Side-chain changes in a minibinder against a DUF2528 family protein

The target is a DUF2528 family protein from Gammaproteobacteria: MEVTFKLDQWDIQSELVFVVDETVFTEERAQVVNEFWCDSDGRFEDAGSHVMAALTLYAVECFRQVAFNNFKTAAWVMAKFDWSKEGQGVEGFFSFEEAGLKLKEIEPWHIEFEHVERVEP

The starting binder: GPDPSIPGSPGFVSYMAEQLAEANRERVLELTSDKAIDAMAEEFLEEIKSYLKPTSDYLAFKAIKSRIQRFIKENNQ

The two are predicted to dock like this:
């Protein structure tokens, strides 16, 4: 199953695509991820399932990882979740391999001069 | 941003692991094997569970172990 998420906030636009193995990324496994954080009931209600809630949490973290650097690739982002690599892993998330997820593509984004403005006193 | 010192917030487990590593600095900095680091991470996990039981001991353990390894690396340069 392919699932597309979009970041469309301020003047920043980015998009990513997950490939989801539903035999591995079950509602039960996704529930562990969604409930690791507080306020999981709200995310479940908004997303309609633990799978969709947890995928949204993965997407948020993936968009954080590509921030401020144009050279970050899908493979580079996935490696950030890999607990088998020293200094890697994101608290509360399985690695992509463990979860049955693949980041197919992600658009890098960064902040440009025109995205910043002075707040006058 | 969420305050990691608050139970249930993003980063709480890693925050606690760092506090416990500092509180046990001498013991932590003497660890030299993966097996010894695993044992310390299990000890920290049990302490953290007295504050908040994680939904996955596996995921909490991974975060704790990662923070212990980082602490050792940063302080044994």
């Amino acid at each position: 199953m392919e699932v597309t998420f979009k970041l469309d906030q301020w003047d920043i636009q980015s998009e990513l695509v997950f490939v989801v193995d539903e035999t591995v990324f079950t509602e039960e496994r996704a529930q562990v991820v969604n409930e690791f954080w507080c306020d999981s009931d709200g995310r479940f209600e908004d997303a309609g399932s633990h799978v969709m809630a947890a995928l949204t949490l993965y997407a948020v973290e993936c968009f954080r990882q590509v921030a401020f650097n144009n050279f970050k690739t899908a493979a580079w982002v996935m490696a950030k979740f890999d607990w088998s690599k020293e200094g890697q892993g994101v608290e509360g998330f399985f690695s992509f391999e463990e979860a049955g997820l693949k980041l197919k593509e992600i658009e890098p984004w960064h902040i440009e001069f025109e995205h910043v403005e002075r707040v006058e006193p | 941003g969420p305050d990691p010192s608050i139970p249930g917030s993003p980063g709480f487990v890693s925050y606690m692991a760092e506090q416990l590593a500092e509180a046990n600095r001498e013991r932590v900095l003497e660890l030299t094997s993966d097996k010894a680091i695993d044992a310390m991470a299990e000890e920290f996990l049990e302490e953290i569970k007295s504050y908040l039981k994680p939904t996955s001991d596996y995921l909490a353990f991974k975060a704790i172990k990662s923070r212990i390894q980082r602490f050792i690396k940063e302080n044994n340069q």

All structures and binding outcomes here are computed predictions, and none comes from an experiment.

1. What do P2N and K62L do to the starting binder? Predicted binding is stronger. Binder position 2 makes no lasting contact, while leucine 62 in helix 3 rests on target W83, as lysine did. A nonpolar side chain may suit that aromatic ring better, though the changes are not tested separately. This mutant becomes the incumbent, the base for further changes until another improves on it.

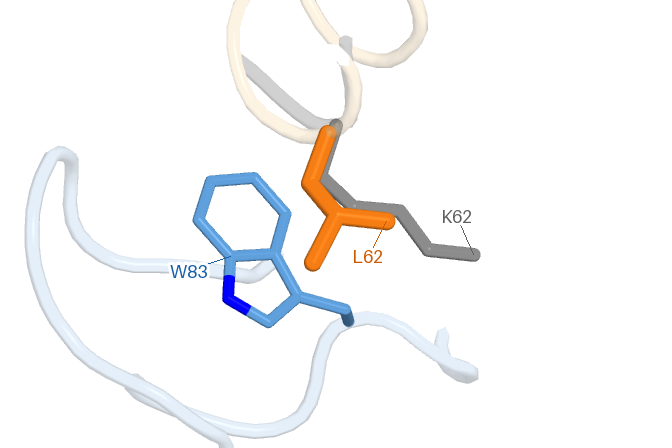
K62L beside target W83, with the old side chain gray, the new one orange and the target's residues blue. These views use one predicted model apiece and draw its polar contacts as dashes; the text goes by what most predictions agree on, which may be fewer bonds.

2. How does the incumbent respond to S14R and Y58K? Predicted binding is far weaker, and the binder has no reliable placement. Its S14 had hydrogen-bonded to target E91, and its Y58 lay against target F94 and bonded to E98. Positive charges near these glutamates apparently cannot replace that fit.

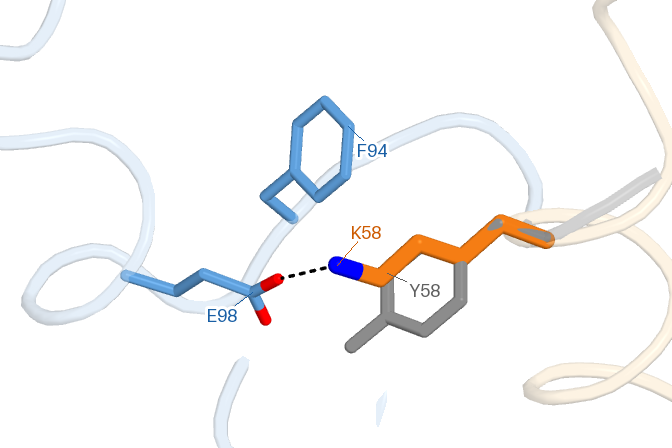
Y58K with target F94 and E98.

3. What about V13L with R70L? Predicted binding falls sharply, leaving the complex uncertain. Binder V13 had nestled against target F36 and E91, whereas R70 only grazed target G87. Leucine's extra length at position 13 is therefore the likelier problem.

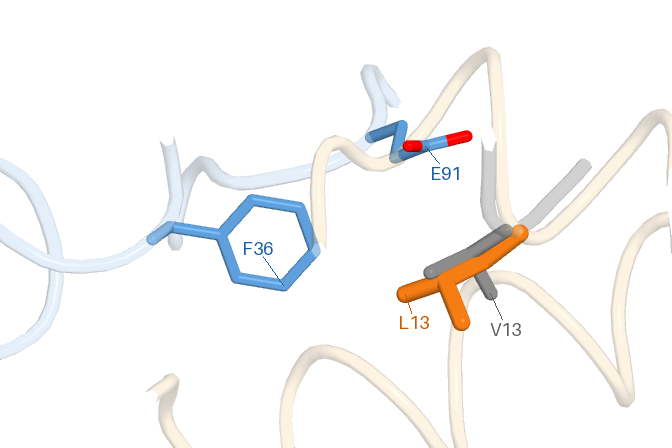
V13L overlaid on the earlier design's pose, with target F36 and E91.

4. What follows from S9E, S14T, R25K and S56V? Predicted binding strengthens, and all four are kept. Threonine 14 preserves serine's hydrogen bonds to target E91, and valine 56 touches target E35 as well as F36. Binder T55 gains a hydrogen bond to that same E35, while position 9 stays marginal and 25 makes no steady contact. No single change can take the credit.

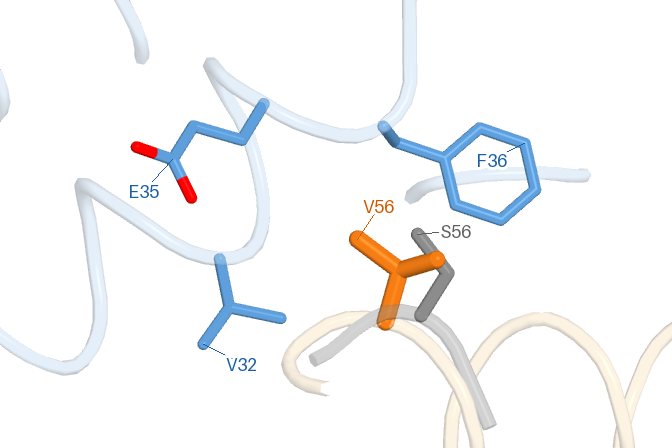
S56V with target V32, E35 and F36.

5. How do G8M, G11R, T14R and L62M fare together? The mutant is predicted to bind much more weakly and cannot be placed with confidence. The binder's glycines 8 and 11 had made backbone hydrogen bonds to target C38 and E91, respectively. Large side chains may distort their loop, although the changes also affect T14's bond to target E91 and L62's contact with target W83.

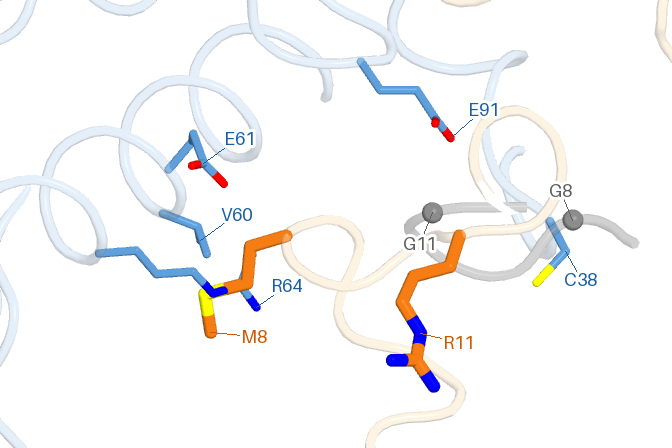
G8M and G11R overlaid on the earlier design's pose, with target residues including C38 and E91.

6. What happens with E30K and T55L? Predicted binding is stronger, so both join the incumbent. Binder position 30 has no steady contact. At 55, leucine trades threonine's hydrogen bond to target E35 for packing along target Q31, V32 and E35, suggesting that this helix surface suits a medium-sized nonpolar group.

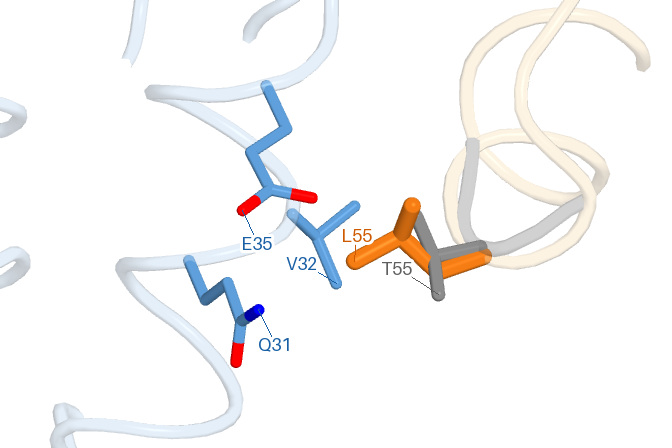
T55L with target Q31, V32 and E35.

7. And if P10T is paired with L55W? Predicted binding is far weaker. Threonine 10 loses proline's contact with target W37, while tryptophan 55 reaches target V32 and E35 but not Q31. The binder shifts, and its glycines lose their backbone bonds to target C38 and E91. Either a looser loop or the bulky ring could be responsible.

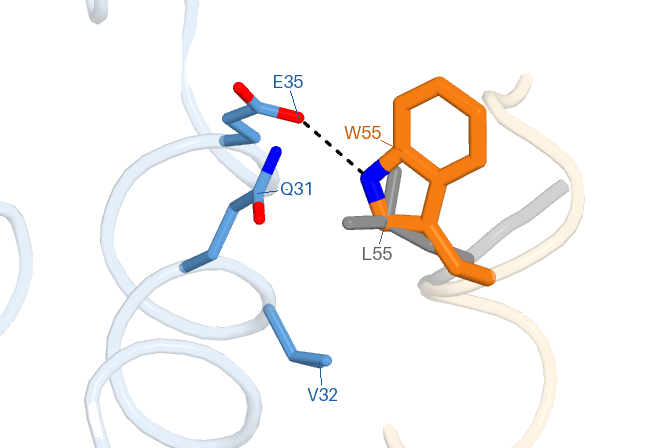
L55W with target Q31, V32 and E35.

8. What is the effect of K53A and K73Q? They weaken predicted binding. Alanine 53 gives up a salt bridge to target E35 and a hydrogen bond to target S40, and glutamine 73 replaces a salt bridge to target E86 with a hydrogen bond. Binder L55 also loses some packing. Positive charge seems useful near at least one of these glutamates.

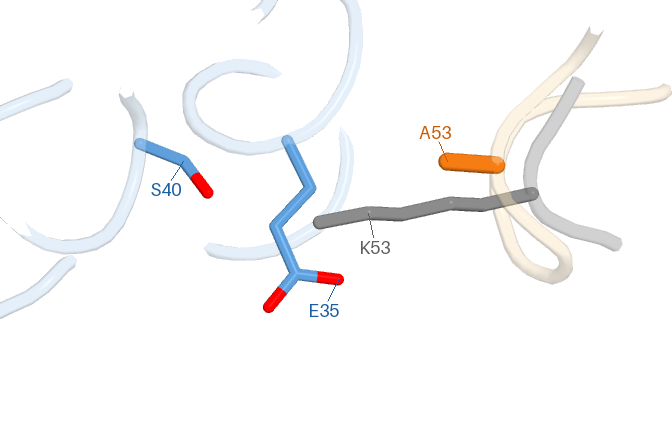
K53A with target E35 and S40.

9. Where do E9G, L55T, D57Y and L62K lead? They give much weaker predicted binding. Binder positions 9 and 57 have little or no contact. Threonine 55 exchanges leucine's packing for a hydrogen bond to target E35, and lysine 62 still meets target W83. Undoing both adopted leucines plausibly contributes, as may lost bonds to target E86 and E91.

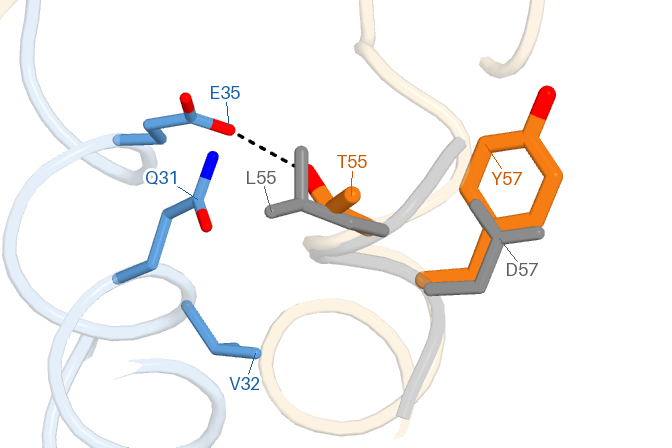
L55T and D57Y with target Q31, V32 and E35.

10. How does F12V with L59Y turn out? Predicted binding drops steeply, with no dependable pose. Binder L59 had sat among target V32, F36, G92, F93 and F94, a nonpolar pocket where tyrosine may be too large and polar. F12V could also disturb the binder's backbone bond to target E91.

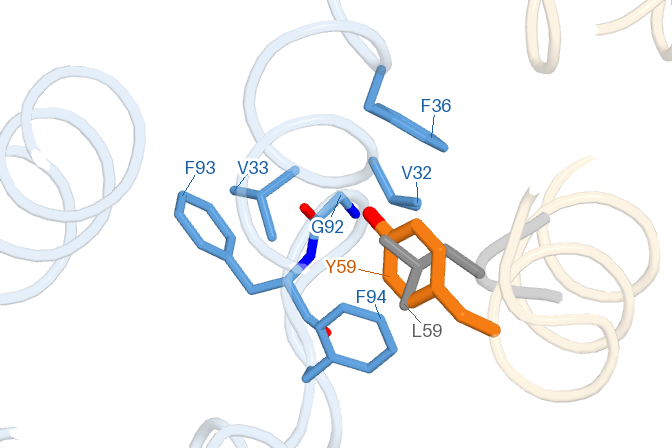
L59Y with target V32, V33, F36, G92, F93 and F94.

11. What comes of G11V and K53T? Predicted binding is far weaker, and the binder's position is unresolved. A branched valine may strain the loop where G11 bonded to target E91. Threonine, short and neutral, also cannot reproduce K53's salt bridge to target E35.

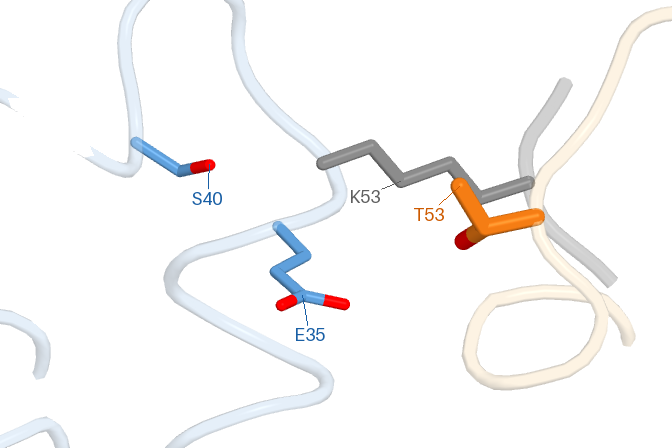
K53T with target E35 and S40.

12. What if K53Q accompanies L59A? Predicted binding weakens greatly, and no trustworthy complex emerges. Glutamine removes the charge facing target E35, and alanine would leave the pocket by target F36 and F94 underfilled. Losing K53 cost less in mutant 8, which points tentatively to L59A.

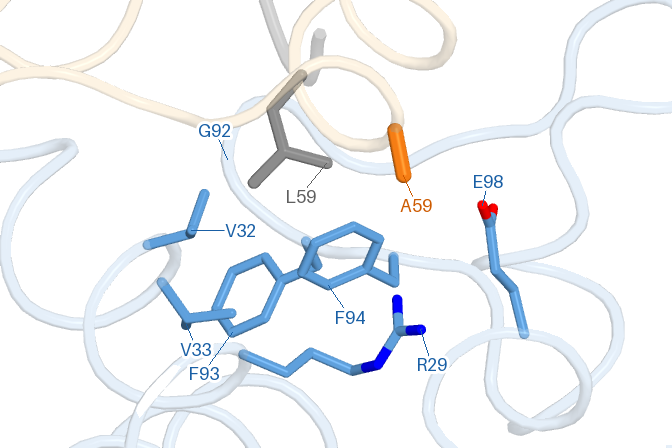
L59A overlaid on the earlier design's pose, with target residues including V32, G92, F93 and F94.

13. What do binder changes K35E and L55A bring? Predicted binding is weaker. Position 35, in the binder's helix 2, has no steady contact before or after. Alanine 55 merely brushes target V32, where leucine covered Q31, V32 and E35, so lost packing is the likely cause.

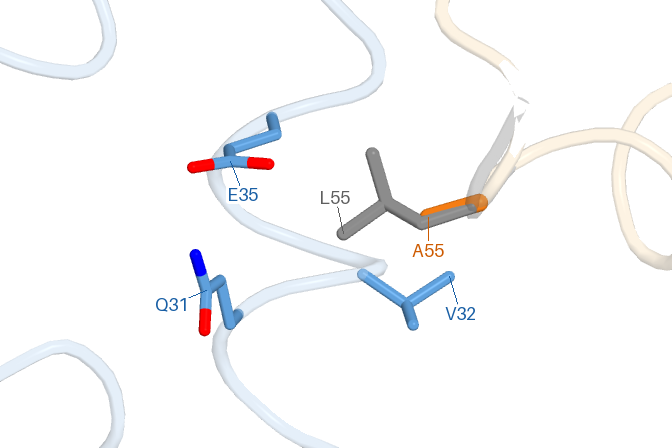
L55A with target Q31, V32 and E35.

14. How about L59R and L62M? This mutant has far weaker predicted binding and no reliable pose. Methionine replaces the leucine on target W83, while arginine would put a charge into the pocket around target F36 and F94. Together with the tyrosine and alanine mutants, this suggests that the pocket selects for both size and nonpolar character.

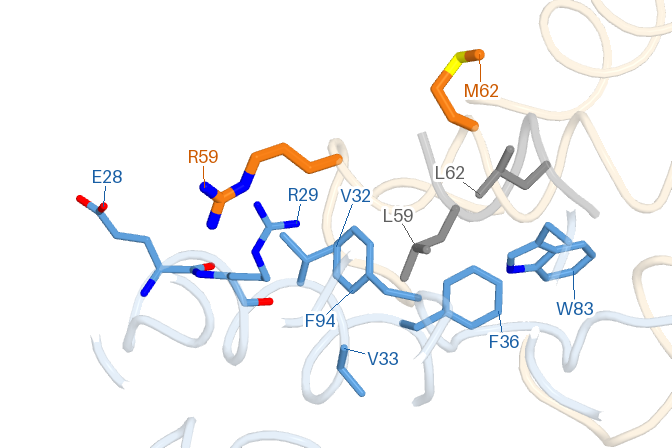
L59R and L62M overlaid on the earlier design's pose, with target residues including V32, F36, W83 and F94.

15. What happens when T14S and V56S restore two serines? Predicted binding is about the same, and the incumbent stays. Serine 14 keeps the hydrogen bonds to target E91, and serine 56 still meets target F36. Both positions seem to tolerate serine, even though binder K53 and L55 lose some contact with target E35.

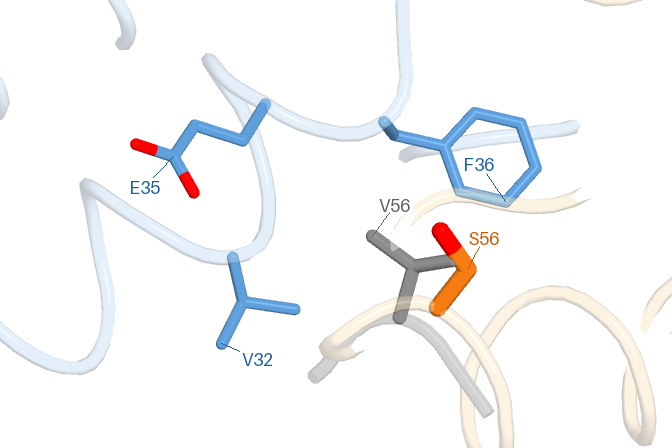
V56S with target V32, E35 and F36.

16. What results from V56F, Y58K, L62F and A63I? Predicted binding is much weaker, with the arrangement of the complex in doubt. Binder helix 3 gains bulk where it met target F36, W83 and E91, and loses the tyrosine that lay on target F94 and E98. Crowding, the missing ring or both could explain it.

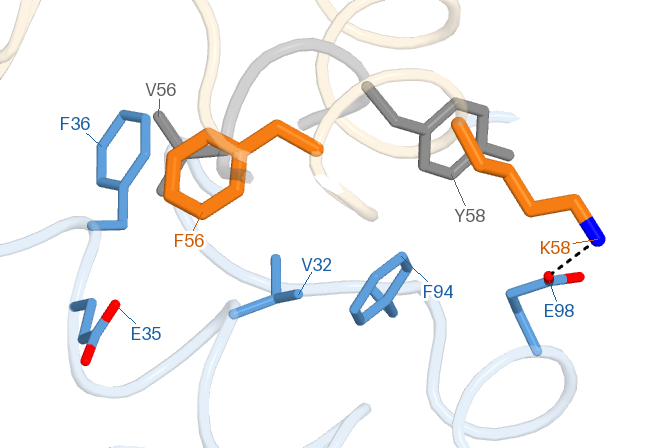
V56F and Y58K with target V32, E35, F36, F94 and E98.

17. How do L55Q and Y58M compare with the incumbent? They are predicted to weaken binding greatly. Glutamine 55 hydrogen-bonds to target E35 but loses leucine's packing, and binder K53 loses its salt bridge there. Methionine 58 still touches target F94 but no longer engages E98, having no hydroxyl to offer. Nonpolar contact alone may be insufficient at 58.

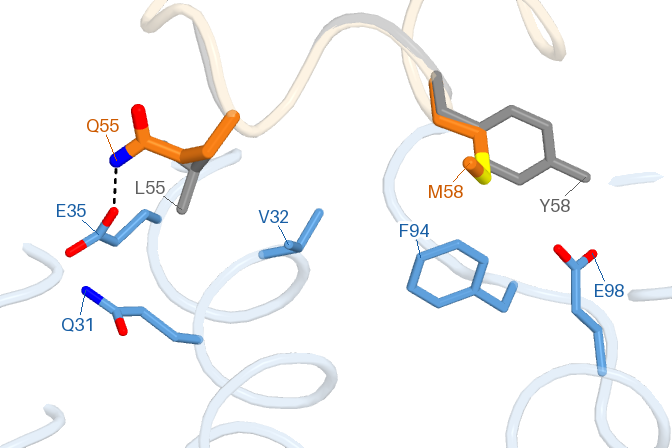
L55Q and Y58M with target Q31, V32, E35, F94 and E98.

18. What about S5T, E9R, K35E and A36K in the binder? Predicted binding is far weaker. Only position 9 touches the target, lightly, with arginine grazing target C38. Yet the binder shifts, losing K53's salt bridge and much of L55's packing. The changed residues' own contacts do not explain why.

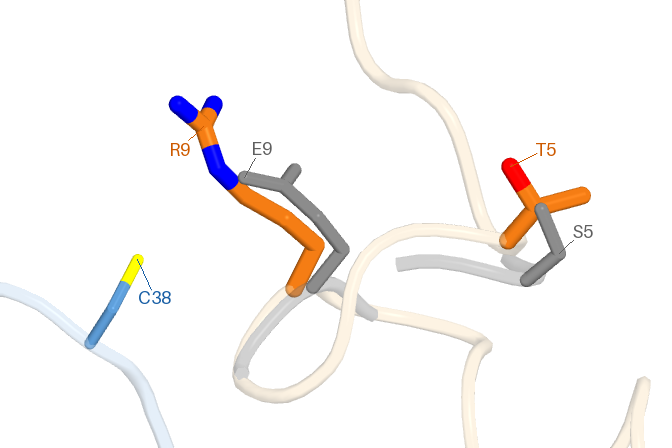
E9R and S5T with target C38.

19. What do E26D and D57L do? They strengthen predicted binding, and both are kept. Neither position has a steady target contact before or after. Elsewhere, binder S66 gains hydrogen bonds to the backbone of target G87 and Q88, while binder K73 loses its salt bridge to target E86. The benefit appears to be indirect.

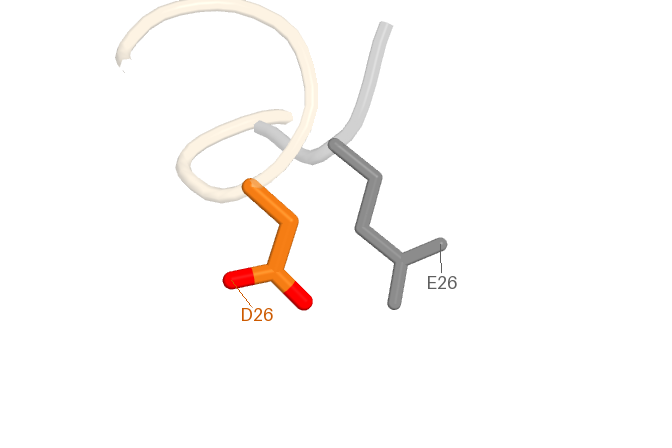
E26D, with no target residue near enough to draw.

Mutant 19 is the best design overall, with far stronger predicted binding than the start. It carries P2N, S9E, S14T, R25K, E26D, E30K, T55L, S56V, D57L and K62L.

Its sequence: GNDPSIPGEPGFVTYMAEQLAEANKDRVLKLTSDKAIDAMAEEFLEEIKSYLKPLVLYLAFLAIKSRIQRFIKENNQ

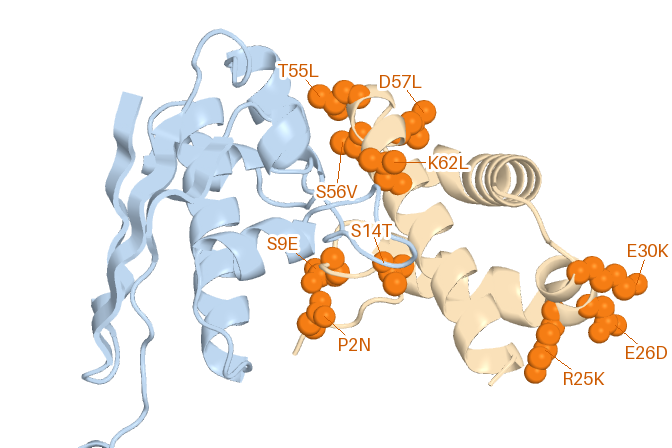
The final complex, with the target pale blue, the binder pale orange and side chains that differ from the start as orange spheres.

What does this target want from a binder? Since changes always come in groups, preferences at single positions are inferences. The predictions favor a largely nonpolar face on binder helix 3: leucine 59 in the pocket around target F36 and F94, leucine 55 along target Q31, V32 and E35, and leucine 62 on target W83. Tyrosine 58 supplies both a ring for target F94 and a hydroxyl for target E98, while position 56 accepts valine or serine.

Around that face, they favor lysine 53 opposite target E35, and polar binder residues S66, Q69 and R70 bonding to the backbone of target G87. Near the binder's N-terminus, they favor keeping G8, P10, G11 and V13 against target F36, W37, C38 and E91, with serine or threonine at 14 to bond to that glutamate. They disfavor enlarging those glycines, arginine at 14, replacing Y58 or L59, and making position 55 tiny, polar or very bulky.